Side-chain replacements in a minibinder against an RsbRD N-terminal domain protein

The target was the bacterial RsbT co-antagonist protein RsbRD N-terminal domain-containing protein.

Target sequence: MKQPVIRKKNILFNRFVKLIEENYESLTQIFMNDLLRHPETTAYRGIDRDLIYQSSAYIFKDLSKWISREFSKEKIEERYAKIGRDRFEMGIPVHQVIKGLILQRRHIWLFVMDKMYDDKTDYMEALEVNNRVTLYFDRAMLSALKGYNEMINRQLR

Starting binder sequence: MKEEWRKLLLELRDVVRKALERGEEAAVEAIERFIKSNPSYALKLRMFVGLFDDAEDILHYLEEI

The two are predicted to dock like this:
Amino acid sequence: MKQPVIRKKNILFNRFVKLIEENYESLTQIFMNDLLRHPETTAYRGIDRDLIYQSSAYIFKDLSKWISREFSKEKIEERYAKIGRDRFEMGIPVHQVIKGLILQRRHIWLFVMDKMYDDKTDYMEALEVNNRVTLYFDRAMLSALKGYNEMINRQLR
Amino acid sequence: MKEEWRKLLLELRDVVRKALERGEEAAVEAIERFIKSNPSYALKLRMFVGLFDDAEDILHYLEEI
């Protein structure tokens, strides 16, 4: 055992992270199809598809960089605060902005489950991805809400 | 998608679709029975089901696989 502090496997070598990055175009398209047909994200149906693709694909394309803690917490927070402000300007209700992030997180896990074998090694690697992705999306959702609220407060003044 | 996992999800889809005709509680019970009758996949099935808000949400996804 004797791991000091919290031993952390290098997420850059996680099999599922690599698979997501290698298939990011397909995964983005699958997510977008769900987002555009889901009954709880109807406001996205009026938004330019290329805009949705570009704003969604980057997390899948460079997943290891986003969940490895090599990017600062502040970088993630500022990106999603900007996304929140942008979605306010697009007229997307805040609960649909949040639902969209929930769906994106769900699709990462669905992809992992599709690729995993039913063995201990795959379950351990999948759990590692899930923990890191959960933290990332927790920050993303909070920051998007903060950015959205900034725009609401501007409107009230 | 692995062929065996996909086949299992298509079976779950049919179970959920039929049970939802009698409401959410019937669908939850049917899902539980389905998981218990597939013990080698029980953990994976519980993890899958746990990603969704309710049976309608599950069916919405399963209709597209």

All structures and outcomes were computed, and none was confirmed by experiment.

The first trial made F48M/L51F/E64M in the binder. Phe48 had rested on target Leu110 and Met113, Leu51 on target Trp109 and Leu110, and Glu64 had paired with target Arg37. The result was predicted to bind more loosely than the starting design, which remained the incumbent. No reliable pose emerged to explain the loss.

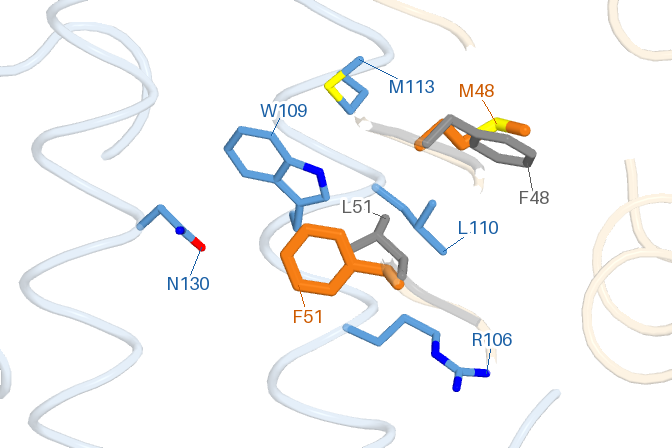
L51F and F48M near target Arg106, Trp109, Leu110 and Met113, with old side chains gray, new ones orange and target residues blue. Each close-up shows one of several predicted models, with close polar atoms joined by dashes; the text goes by what most predictions agree on, which may be fewer bonds.

In K44R/F52I/Y61E, Lys44 had hydrogen-bonded to the target backbone at Met113 and Met116, while Phe52 and Tyr61 had lain against target Arg106 and Leu110, respectively. The predicted interface was far worse than the incumbent's. The binder could not be placed confidently, but losing two aromatic rings and putting a charge beside a leucine may have contributed.

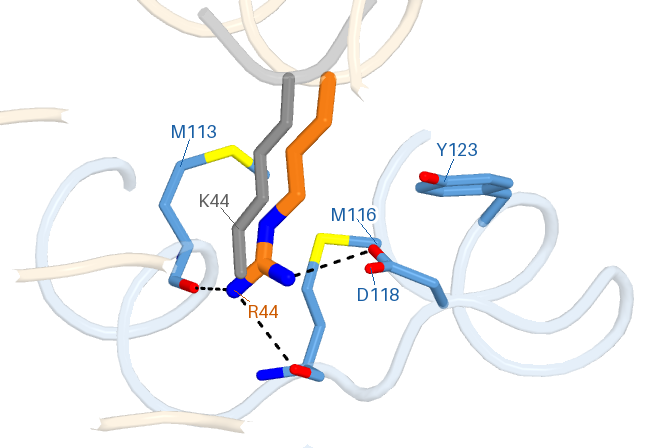
K44R with target Met113, Met116, Asp118 and Tyr123.

K2R/Y41R replaced Lys2, which had touched target Tyr117, and Tyr41, which had no steady partner. The pair was predicted to stabilize the complex and was carried forward. Arg2 stayed against Tyr117 and hydrogen-bonded to target Asp114 and Met116, while Arg41 formed a salt bridge with target Asp118. Both plausibly suited this acidic stretch, although their contributions were not separated.

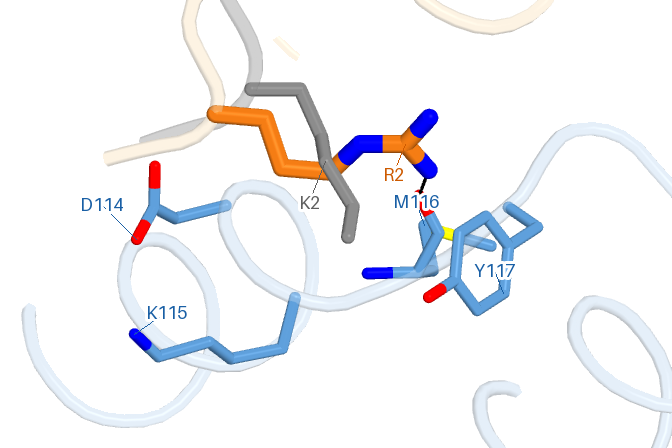
K2R with target Asp114, Lys115, Met116 and Tyr117.

K44R was then tried alone, replacing the third-helix lysine that both packed against and hydrogen-bonded to target Met113 and Met116. The modelled complex seemed more loosely bound. Arg44 kept the hydrogen bonds and reached target Asp118 but lost the methionine packing, which here may have been worth more than the new salt bridge.

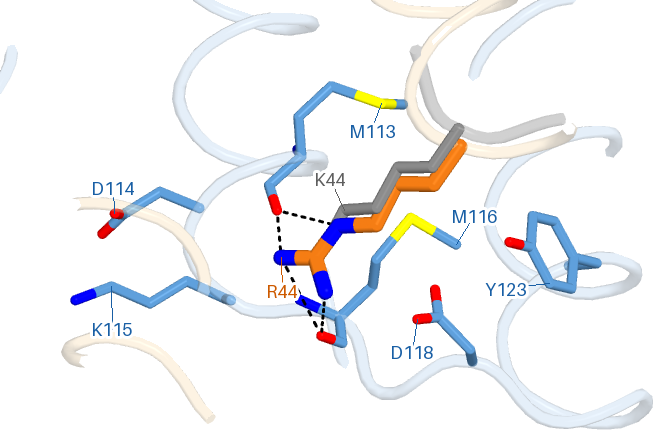
K44R with target Met113, Asp114, Met116 and Asp118.

R2K/K44I replaced the same lysine along with Arg2, the partner of target Asp114, Met116 and Tyr117. Predicted binding was reduced. Lys2 only grazed Asp114, and Ile44 scarcely reached the target methionines. An isoleucine side chain cannot donate hydrogen bonds, which may account for part of the loss.

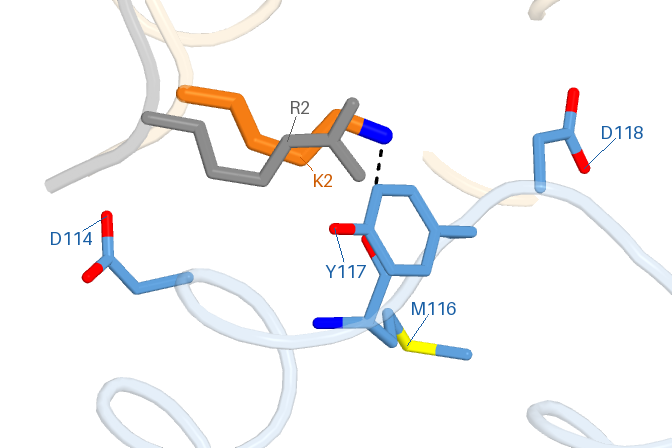
R2K with target Asp114, Met116, Tyr117 and Asp118.

D53W removed a binder loop aspartate that had paired with target Lys99 while lying near the like charge of target Glu40. The variant was predicted to be a looser binder than the incumbent. Trp53 made only glancing contact with target Lys99, Ile102 and Arg106, suggesting that the salt bridge outweighed any relief from repulsion.

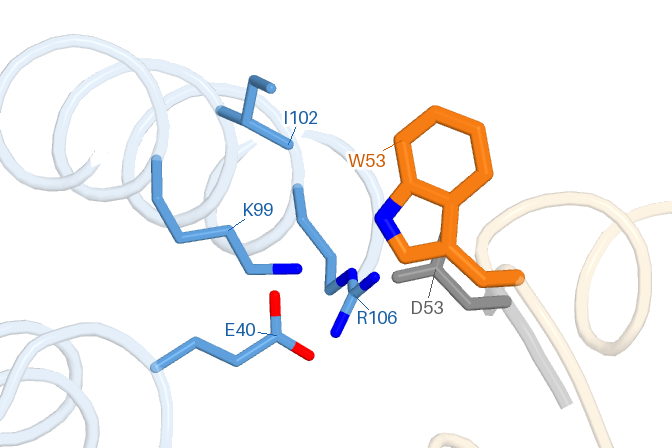
D53W with target Glu40, Lys99, Ile102 and Arg106.

R2K/D53E/D57E altered Arg2, beside target Asp114 and Tyr117, and two aspartates that had paired with target Lys99 and Arg106, respectively. The computed interface was worse than the incumbent's, and no dependable pose was found. Since every charge was preserved, side-chain length or shape probably mattered at one or more of these positions.

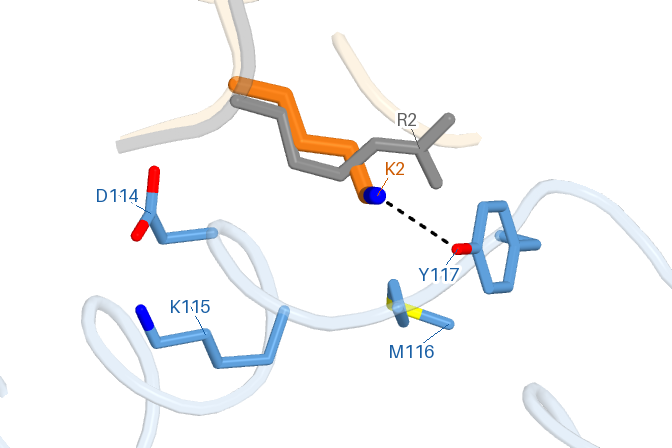
R2K with target Asp114, Lys115, Met116 and Tyr117.

H60F replaced a fourth-helix histidine that had hydrogen-bonded to target Arg37 and leaned on Arg37 and His38. It was predicted to stabilize the complex and entered the incumbent. Phe60 gave up the side-chain hydrogen bond, kept the backbone one and extended its packing to target Pro39. A larger, nonpolar ring apparently covered this helix-to-loop junction better.

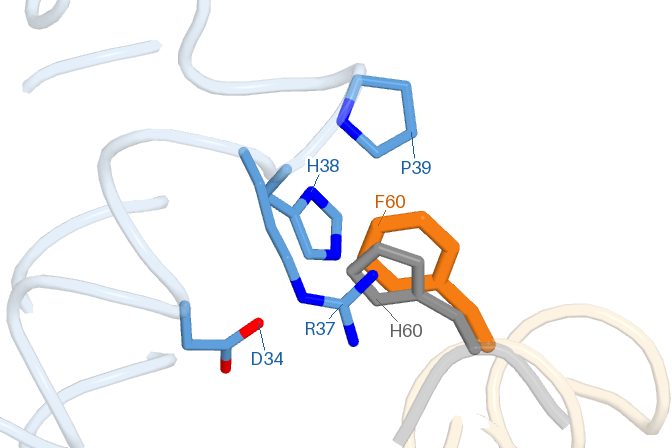
H60F with target Asp34, Arg37, His38 and Pro39.

R2S/E64G changed Arg2, now modelled in a salt bridge with target Asp114 and close to target Lys115, and Glu64, the partner of target Arg37. The modelled complex seemed more loosely bound. Ser2 held Asp114 only through its backbone, Gly64 hardly met Arg37, and binder Arg41 lost its bridge to target Asp118. Lost ion pairs or glycine's weak helix propensity could have been responsible.

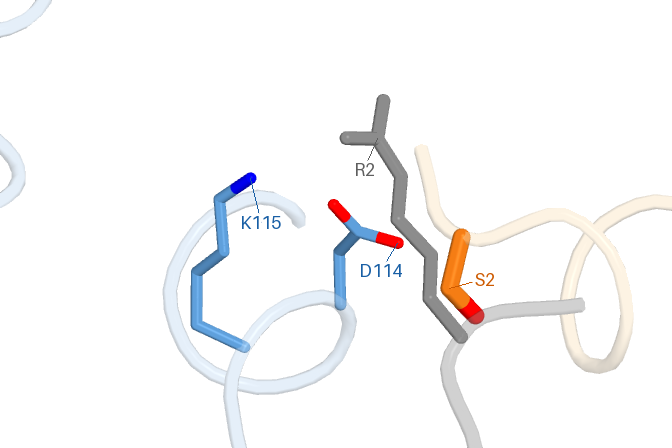
R2S with target Asp114 and Lys115.

R2L changed only the arginine paired with target Asp114. Predicted binding was about the same, and the incumbent was retained. Leu2 made a backbone-to-backbone hydrogen bond with Asp114 and lay against target Tyr117, so nonpolar packing could apparently substitute for charge here.

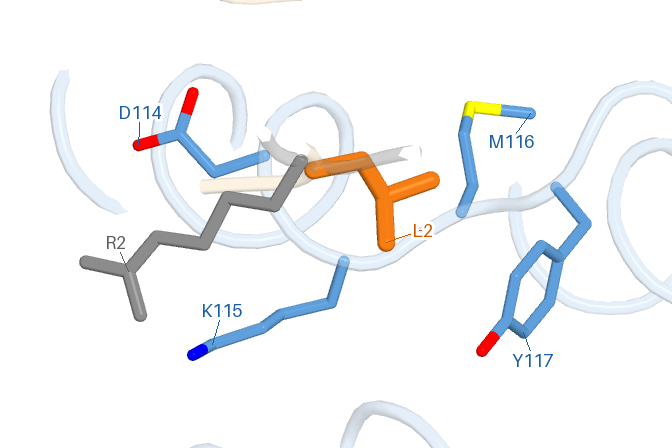
R2L with target Asp114, Lys115, Met116 and Tyr117.

L51D/E64S replaced the third-helix leucine resting on target Trp109 and Leu110 and the glutamate paired with target Arg37. The result was predicted to be a tighter binder and became the incumbent. Asp51 kept the Trp109 contact and a backbone hydrogen bond to target Arg106, and added a salt bridge with target Arg105. Ser64 merely brushed Arg37, while binder Met47 gained a backbone hydrogen bond to Trp109. The new ion pair was a plausible cause, but neither replacement was tested alone.

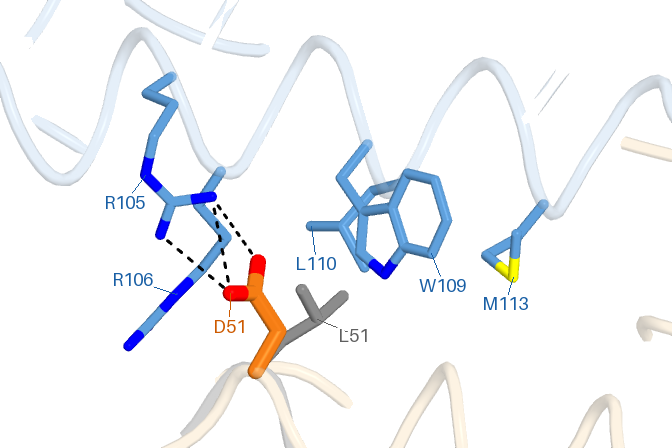
L51D with target Arg105, Arg106, Trp109 and Leu110.

K44R/D53E/I58M changed Lys44, on target Met113 and Met116, Asp53, paired with target Lys99, and Ile58, which had no lasting target contact. The predicted interface was better than the incumbent's, and all three were kept. This time Arg44 retained the methionine packing while bridging to target Asp118 and adding a hydrogen bond to the backbone of target Asp114. Glu53 kept the aspartate's contacts, and Met58 found no steady partner. Because K44R alone had fared worse earlier, any benefit from it probably depended on the surrounding sequence.

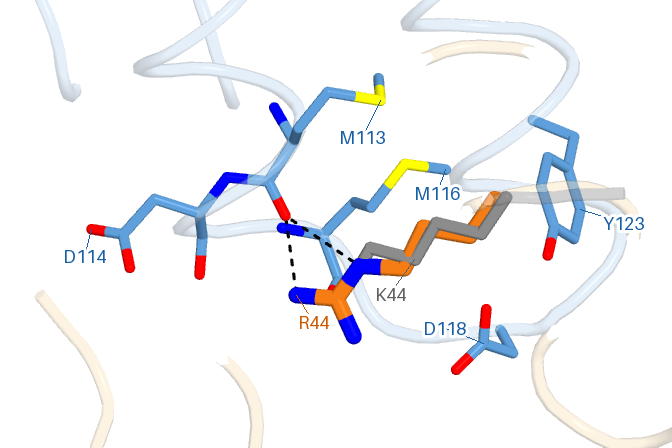
K44R with target Met113, Asp114, Met116 and Asp118.

R2S/R44K removed two arginines that had both hydrogen-bonded to the target backbone at Asp114 and Met116. The pair was predicted to destabilize the complex. Ser2 kept only a backbone bond to Asp114, Lys44 still held the methionines, and neither it nor binder Arg41 paired with target Asp118. The thinner polar network was a likely cause.

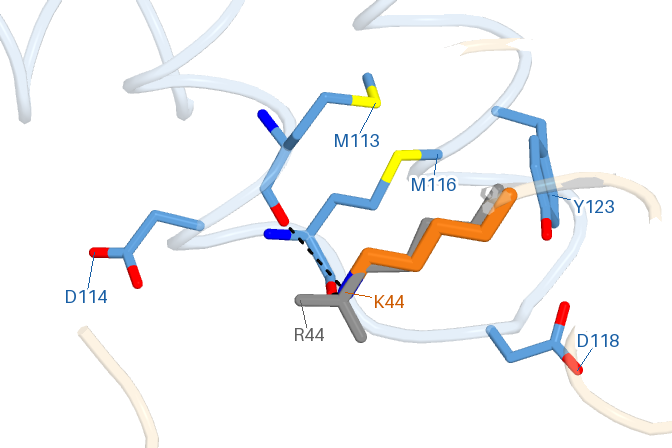
R44K with target Met113, Asp114, Met116 and Asp118.

R44K/F48S/Y61I changed the arginine spanning target Met113 to Asp118 and two rings, Phe48 and Tyr61, that had covered target Leu110. The modelled complex seemed far more loosely bound, and its geometry was uncertain. Both large losses thus involved Tyr61 and a phenylalanine, suggesting a need for aromatic packing, although position 44 also changed each time.

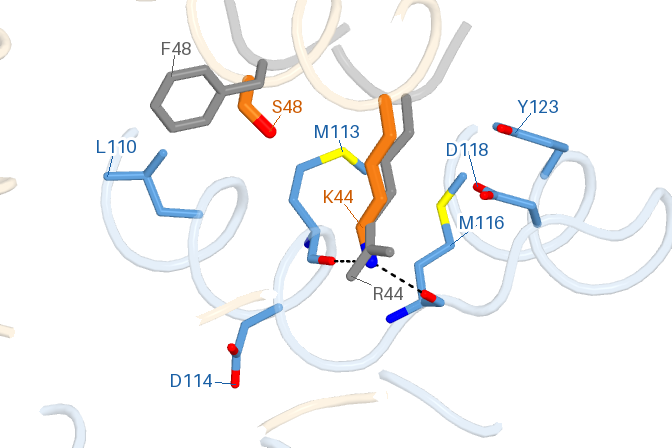
R44K and F48S with target Leu110, Met113, Met116 and Asp118.

D51Q put a neutral amide in place of the aspartate paired with target Arg105. Predicted binding was reduced. Gln51 preserved the contacts with target Arg106 and Trp109 but not the salt bridge, supporting the inference that negative charge mattered here.

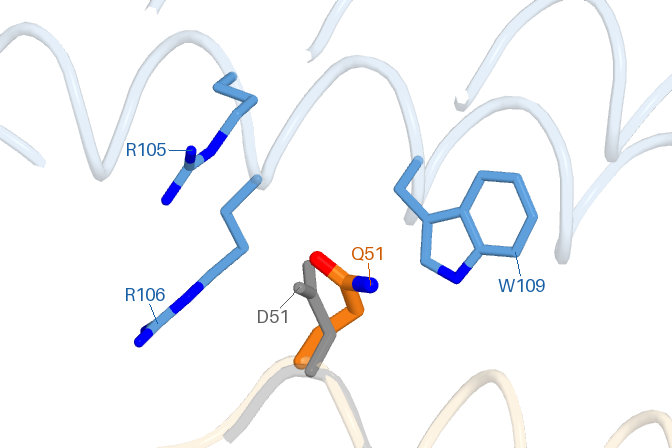
D51Q with target Arg105, Arg106 and Trp109.

R44K/F60H replaced Arg44, bridged to target Asp118, and Phe60, spread over target Arg37, His38 and Pro39. The variant was predicted to bind more loosely than the incumbent. Lys44 lost target Asp114 and Asp118, and His60 lost Pro39 and the backbone bond to Arg37. The earlier H60F result suggested that the histidine bore at least part of the cost.

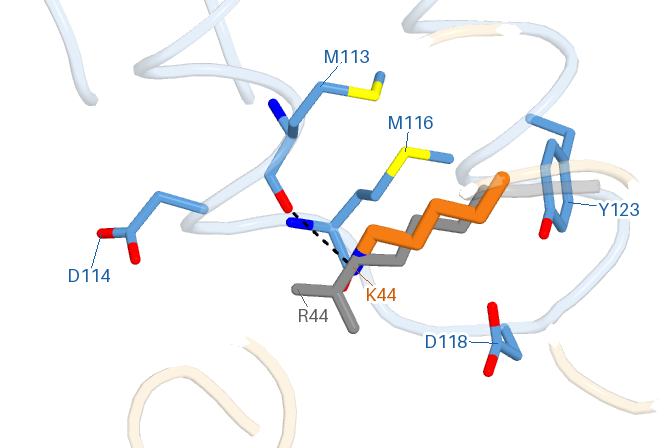
R44K with target Met113, Asp114, Met116 and Asp118.

The best design overall carried K2R/Y41R/K44R/L51D/D53E/I58M/H60F/E64S. It had a confidently modelled interface and was predicted to bind far better than the starting design.

Final binder sequence: MREEWRKLLLELRDVVRKALERGEEAAVEAIERFIKSNPSRALRLRMFVGDFEDAEDMLFYLESI

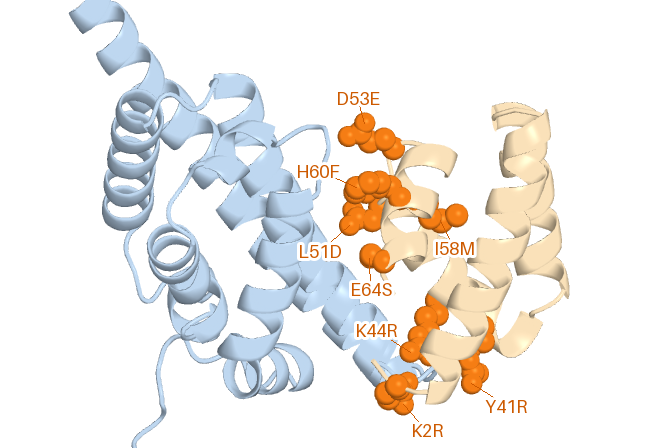
The final complex, with the target pale blue, the binder pale orange and side chains that differ from the start as orange spheres.

The predictions favored a nonpolar center flanked by complementary charges. Binder Met47, Phe48, Phe52 and Tyr61 covered the target helix around Trp109 and Leu110, and phenylalanine was preferred to histidine at binder position 60, against target Arg37 to Pro39. On one flank, acids at binder positions 51, 53 and 57 met target Arg105, Lys99 and Arg106, respectively. On the other, binder Arg41 paired with target Asp118, and binder position 44 appeared to need a long, positive hydrogen-bond donor, with arginine favored only where it also packed against the target methionines. Binder position 2 accepted arginine or leucine, and the salt bridge from binder Glu64 was dispensable alongside L51D. The predictions disfavored removing the charge at binder positions 51 or 53 and, most strongly, combinations that stripped Tyr61 and a central phenylalanine from the binder.